The target is the chaperone modulatory protein CbpM from Thiomonas: MNAPSNANAAPLVGVVLEEQIDITVDQVCALCRVERTQIVHLVEEGVIDPMQPASAVAQWRFSGEALARARRAVRLQRELELNPAAAALVLDLLDEIAALREALRR

The starting binder is a nanobody: QVQLQESGGGLVQPGGSLRLSCAASGFTSGFIVFSWVRQAPGEGREWVSSIFWGTGRAYYADSVKGRFTIARDNVKNTLYLLMDSLKSDDTAVYYCAREEIGGSDVPESWGQGTQVTVSS

The site combines helical target residues, including Val40, His41, Val43 and Glu44, with loop residues such as Asp49, Ser55 and Trp60. The nanobody meets it with all three binding loops, CDR1 to CDR3, and its framework residue Trp47. Numbering is sequential along each chain and follows no antibody scheme. All structures and outcomes here are computed rather than measured, so real binding may differ.

What does V33L in CDR1 do to the starting design? It gives a better predicted binder, which becomes the running best. Val33 has no steady contact, whereas the longer leucine reaches target Trp60. This hydrophobic contact probably outweighs the one lost between binder Tyr59 and target Val43.

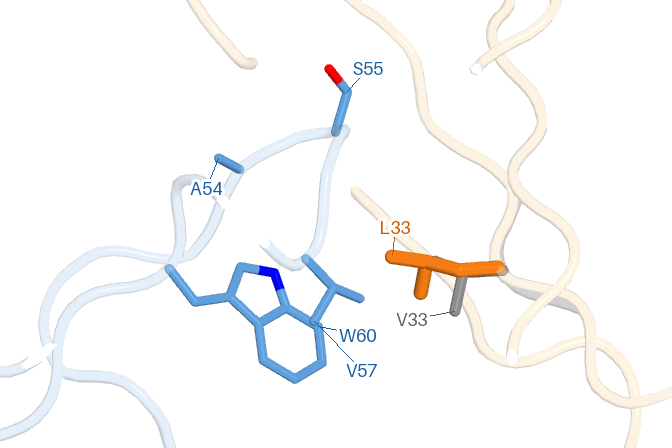
V33L, old side chain in gray and new in orange, with target Ala54, Ser55, Val57 and Trp60 in blue. Only one of the repeated predictions is pictured each time, with dashes for its possible hydrogen bonds; only those that persist from model to model count as bonds in the text.

How does G54S in CDR2 fare? It is predicted to be harmless but no improvement, so it is not kept. Glycine only grazes target Glu44, while serine hydrogen-bonds to it, perhaps gaining little over the water it replaces.

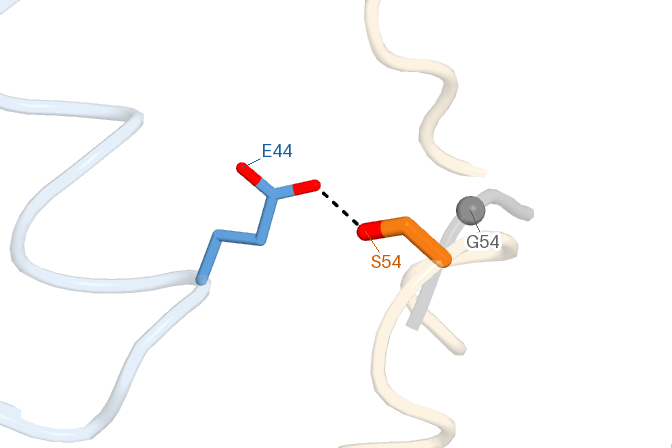
G54S beside target Glu44.

What follows from G103P in CDR3? The substitution is predicted to be helpful and joins V33L in the running best. Glycine has no steady contact, and proline merely brushes target Glu35, Arg36 and Thr37. Such light contacts explain little; proline may instead help by stiffening the loop.

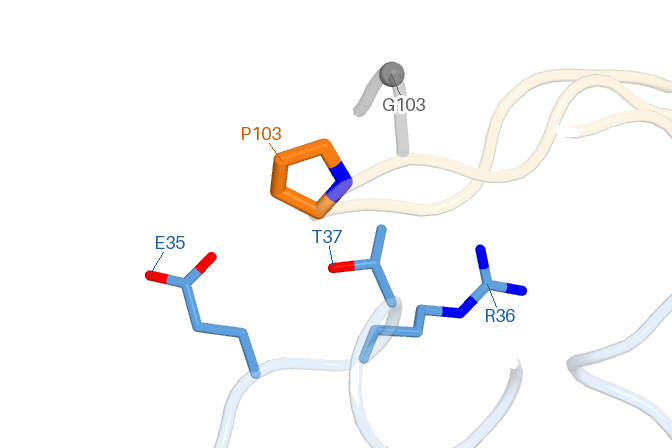
G103P near target Glu35, Arg36 and Thr37, with the old binder overlaid on the new pose.

What happens with R57D in CDR2? This design is a far poorer predicted binder. Arg57 lies against target Glu44 and Gly46 and forms a salt bridge with Asp49. The aspartate design cannot be placed reliably, plausibly because it brings a negative charge to an acidic patch.

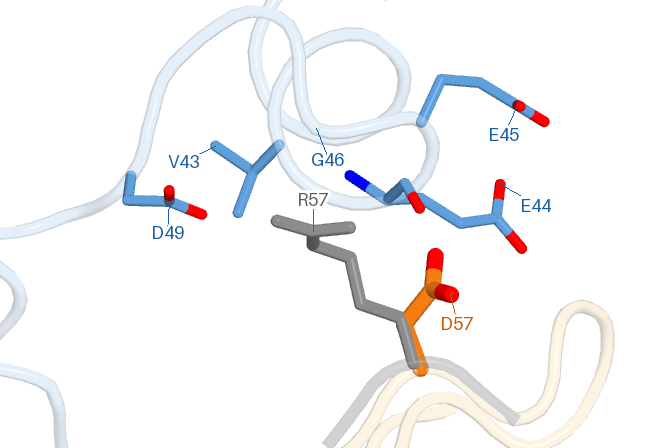
R57D overlaid on the earlier pose, near target Glu44, Gly46 and Asp49.

How does L33F+E108D, spanning CDR1 and CDR3, compare? The pair is predicted to be very harmful. Phe33 keeps the contact with target Trp60 and adds Ser55, but the shorter Asp108 loses glutamate's hydrogen bond to target Ser55 and its contact with Ala56. Binder Phe31 also leaves target Val40. Either substitution could be responsible.

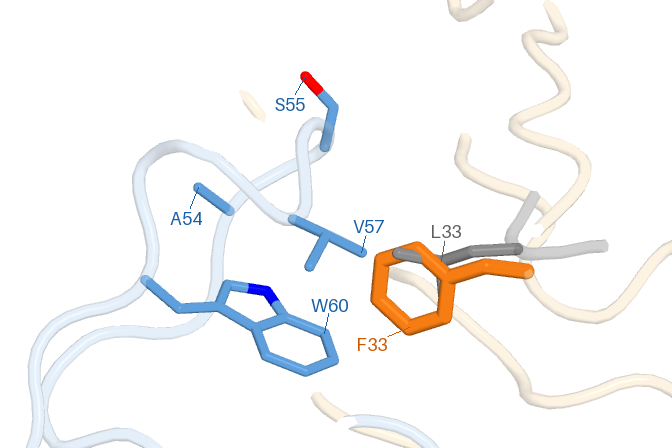
L33F among target Ala54, Ser55, Val57 and Trp60.

What about E108S alone? It is predicted to be harmless, and the running best stays unchanged. Serine only skims target Ser55 and Ala56, and binder Ile101 loses target Val57. The hydrogen bond from Glu108 therefore appears dispensable.

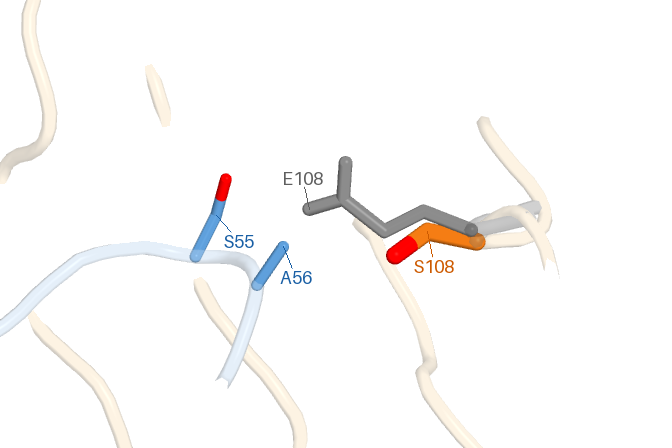
E108S beside target Ser55 and Ala56.

What does T55L do in CDR2? It makes a much poorer predicted binder. Thr55 rests against target Glu44, while the leucine design has no dependable modelled position. A larger, wholly nonpolar side chain may suit this acidic edge badly.

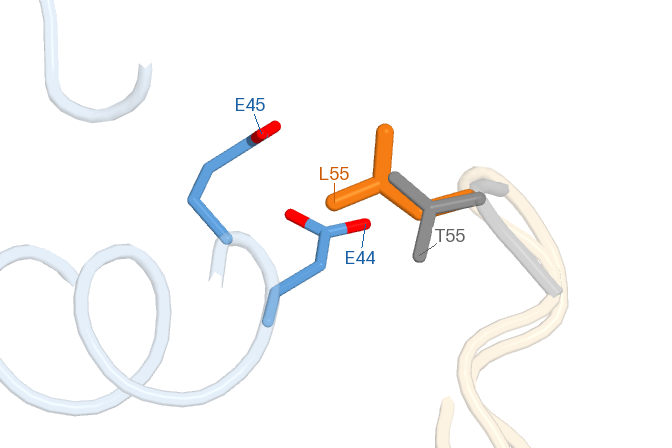
T55L overlaid on the earlier pose, near target Glu44 and Glu45.

How does F52D+D105Q, in CDR2 and CDR3, turn out? Together they are predicted to be very harmful. Phe52 nestles among target Val40, Val43, Glu44 and Trp60, and Asp105 forms a salt bridge with target Arg36. With both the ring and that charge removed, the binding arrangement is uncertain, and their effects cannot be separated.

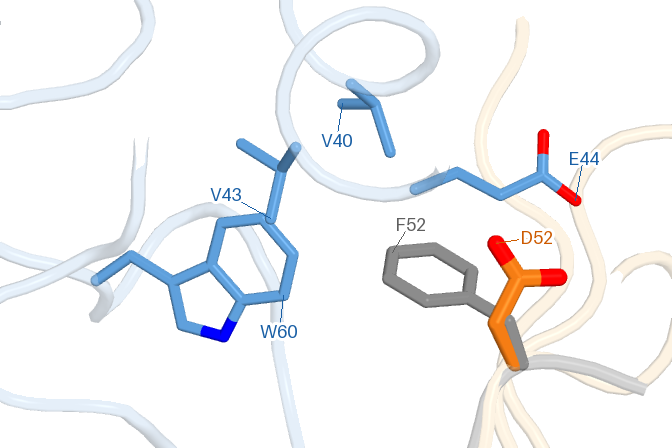
F52D overlaid on the earlier pose, among target Val40, Val43, Glu44 and Trp60.

What is the effect of I101F in CDR3? The result is a poorer predicted binder. Phenylalanine touches target Val40 and Val57 just as isoleucine does, but binder Glu99 and Glu108 both lose contact with target Ala56. The ring may push the rest of the loop aside.

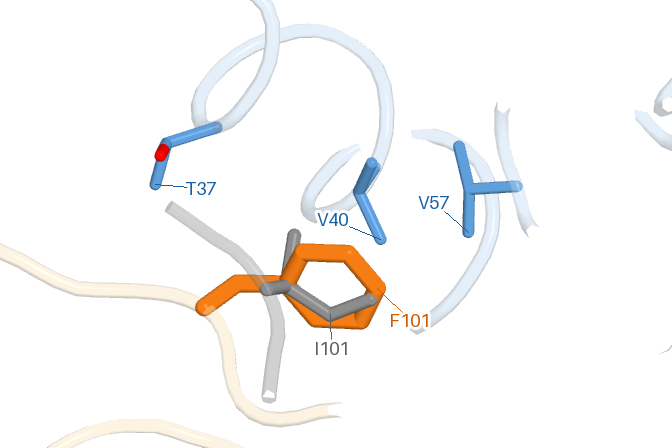
I101F near target Thr37, Val40 and Val57.

What comes of F31T+T55Y, in CDR1 and CDR2? This combination is predicted to be harmful. Phe31 covers target Val40, His41 and Glu44, whereas threonine offers only a hydrogen bond to His41. Tyr55 keeps target Glu44 and adds packing and a hydrogen bond with Glu45, while binder Ile101 gains target Thr37. Losing the Phe31 ring may outweigh these gains, though neither substitution is tested alone.

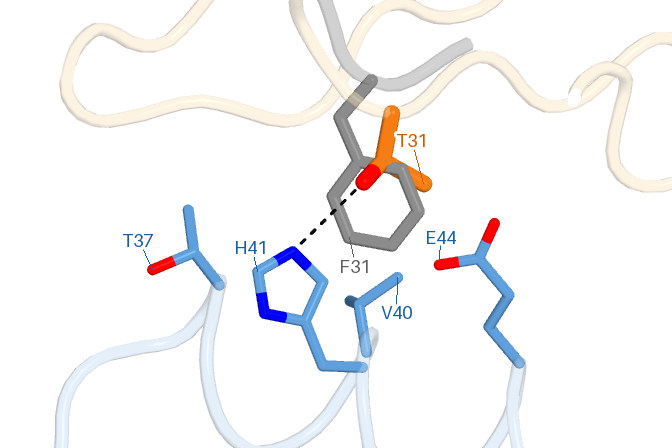
F31T near target Thr37, Val40, His41 and Glu44.

How does CDR3 respond to G102W? The design is a far poorer predicted binder. Gly102 sits lightly against target Arg36 and Thr37, and with tryptophan no trustworthy complex emerges. Space may be tight, or the loop may need glycine's backbone freedom.

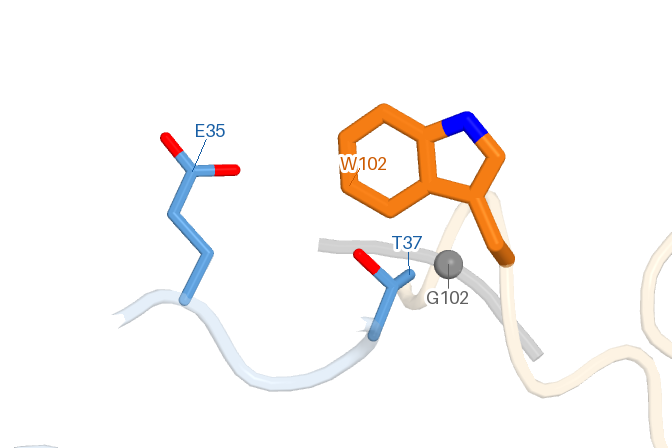
G102W overlaid on the earlier pose, near target Glu35 and Thr37.

What does I101L+P103H do in the same loop? It is predicted to be harmful. Leu101 gives up isoleucine's packing against target Val40 and Val57 and only grazes Arg36 and Thr37. His103 retains just Arg36 from proline's faint contacts. Binder Phe31 also loses target Glu44, and binder Glu108 loses target Ser55 and Ala56, suggesting a wider shift that either substitution could cause.

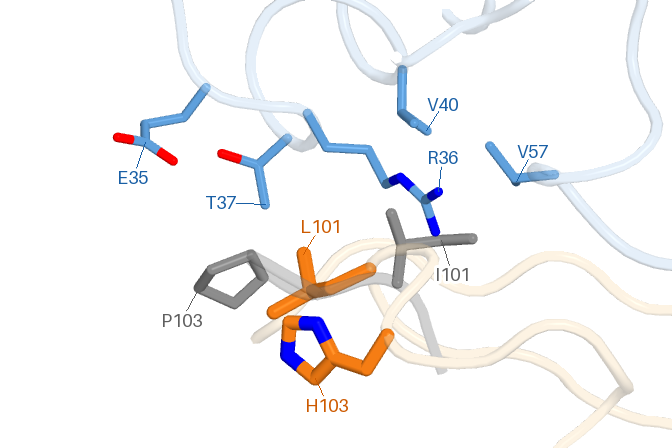
I101L+P103H near target Arg36, Thr37, Val40 and Val57.

How does R57Y compare with the running best? It yields a much poorer predicted binder, whose placement is uncertain. Tyrosine cannot reproduce arginine's salt bridge to target Asp49. Since neutral and acidic replacements both fare badly, the positive charge probably matters.

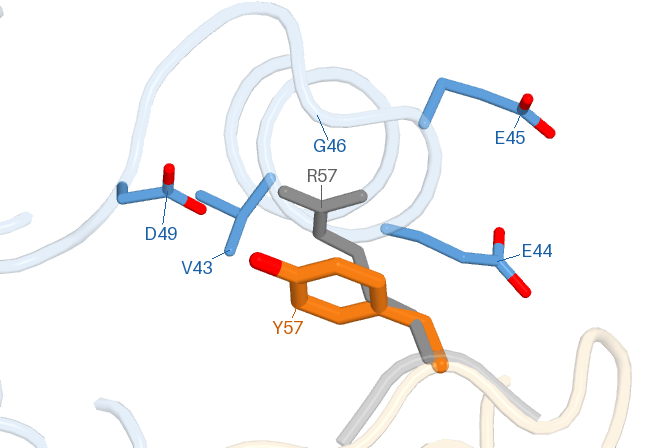
R57Y overlaid on the earlier pose, near target Glu44, Gly46 and Asp49.

What happens with G102H? This substitution is predicted to be harmful. Of glycine's light contacts, histidine keeps only target Thr37. Binder Ile101 gains Thr37 too, but binder Tyr59 and Glu108 lose their packing against target Asp49 and Ala56, respectively. As with tryptophan, a side chain here seems to disturb the fit.

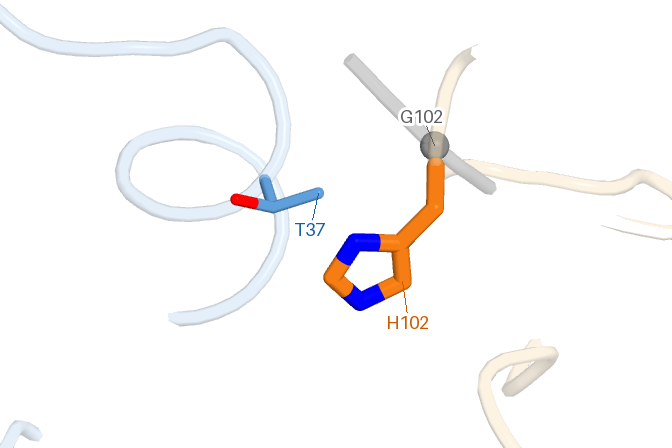
G102H beside target Thr37.

What does F52N do? It is predicted to be very harmful, and the complex cannot be modelled reliably. Small, polar asparagine is presumably a poor stand-in for the ring against target Val40, Val43 and Trp60. Binder Asp105 is intact here, so changing position 52 suffices for a large predicted loss.

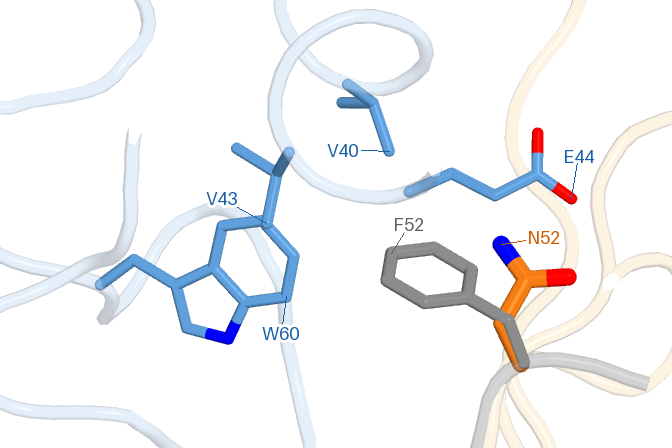
F52N overlaid on the earlier pose, among target Val40, Val43, Glu44 and Trp60.

And F52L? This is also a far poorer predicted binder, with no settled placement. Leucine is hydrophobic, so greasiness alone seems insufficient: the target patch around Val43 and Trp60 probably needs the size and flat face of an aromatic ring.

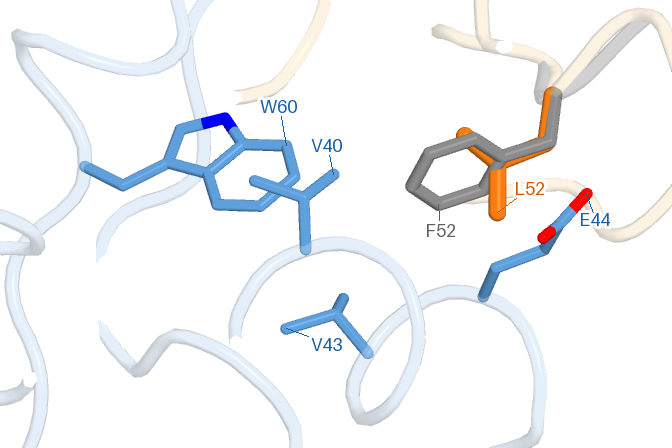
F52L overlaid on the earlier pose, among target Val40, Val43, Glu44 and Trp60.

What comes of I32S+G54S, in CDR1 and CDR2? The design is a better predicted binder and becomes the running best. Position 32 has no steady target contact before or after, while Ser54 turns glycine's faint touch on target Glu44 into a hydrogen bond. Binder Phe31 gains target Thr37, and binder Ile101 loses target Val57. G54S alone makes little difference on an earlier design, so Ser32 may help indirectly, but it is never tested alone.

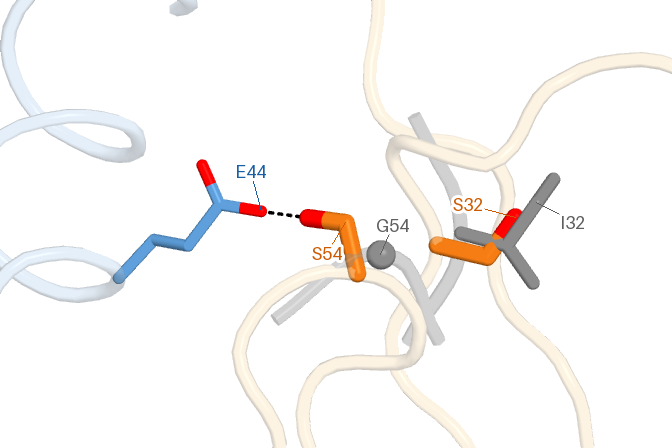
I32S+G54S with target Glu44.

How does L33M fare? It is predicted to be harmful. Methionine keeps leucine's contact with target Trp60 and adds Ser55, but binder Phe31 loses target Thr37. In CDR2, Thr55 moves its hydrogen bond from the backbone of target Glu44 to the side chain, Arg57 shifts from target Gly46 to Glu44, and Tyr59 gains a bond to the backbone of target Val43. These mixed changes do not clearly explain the result.

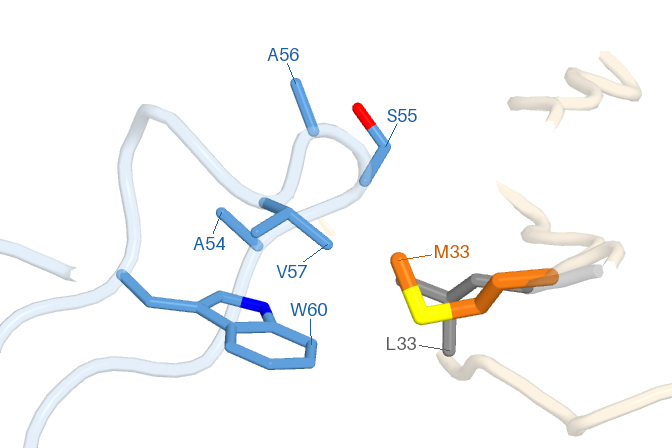
L33M near target Ser55, Val57 and Trp60.

What is the effect of I101Q+G102T in CDR3? It produces a far poorer predicted binder. Polar Gln101 loses isoleucine's contact with target Val40, and Thr102 trades glycine's backbone hydrogen bond to target Arg36 for a light touch on Thr37. Binder Glu99 loses its salt bridge to target Arg36 and its bond to the Val57 backbone, and binder Phe31 leaves target Thr37. Either substitution may unseat the loop.

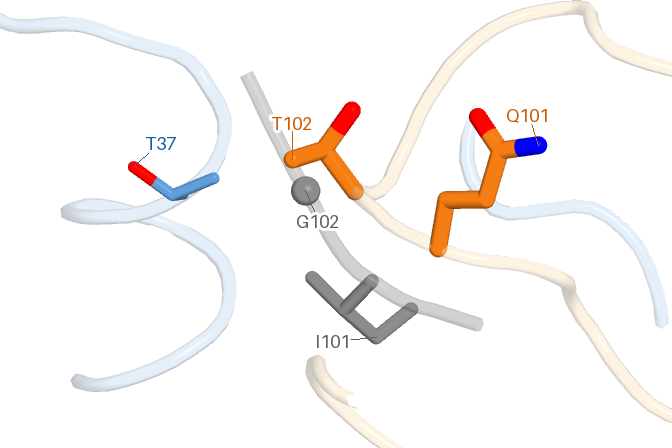
I101Q+G102T near target Thr37, with the old binder overlaid on the new pose.

The best design overall, a far better predicted binder than the start, carries I32S+V33L+G54S+G103P: QVQLQESGGGLVQPGGSLRLSCAASGFTSGFSLFSWVRQAPGEGREWVSSIFWSTGRAYYADSVKGRFTIARDNVKNTLYLLMDSLKSDDTAVYYCAREEIGPSDVPESWGQGTQVTVSS

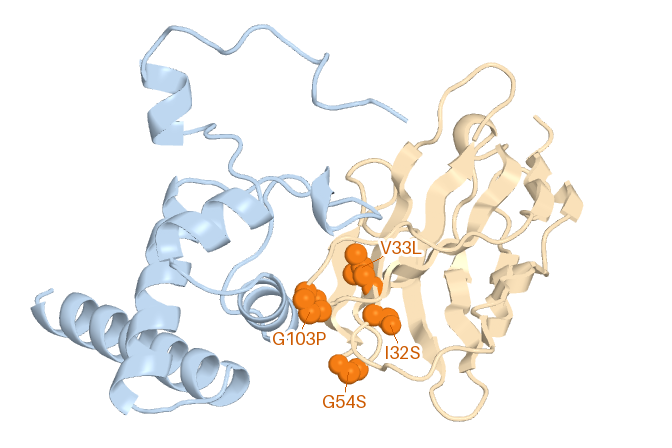
The final complex, with the target in pale blue, the binder in pale orange and the substituted side chains as orange spheres.

Against this target, the predictions favor a hydrophobic centre bordered by matched charges. Binder Phe52 supplies a ring for target Val40, Val43 and Trp60. Leucine serves better than valine or methionine at position 33, and isoleucine better than phenylalanine at 101. Binder Phe31 lies along the target helix, while Trp47 and Tyr59, never varied, cover the target loop. Around them, binder Arg57 pairs with target Asp49, binder Glu99 and Asp105 pair with target Arg36, and the small, polar Ser54 and Thr55 hydrogen-bond to target Glu44.

The predictions also favor glycine at binder position 102, proline at 103, and serine at 32 alongside Ser54, while position 108 tolerates serine. They argue against removing the ring at 52 or the positive charge at 57, placing leucine at 55, or adding bulk at 102. A larger side chain that gains a contact can still make a poorer predicted binder, so each substitution is best judged across the whole interface.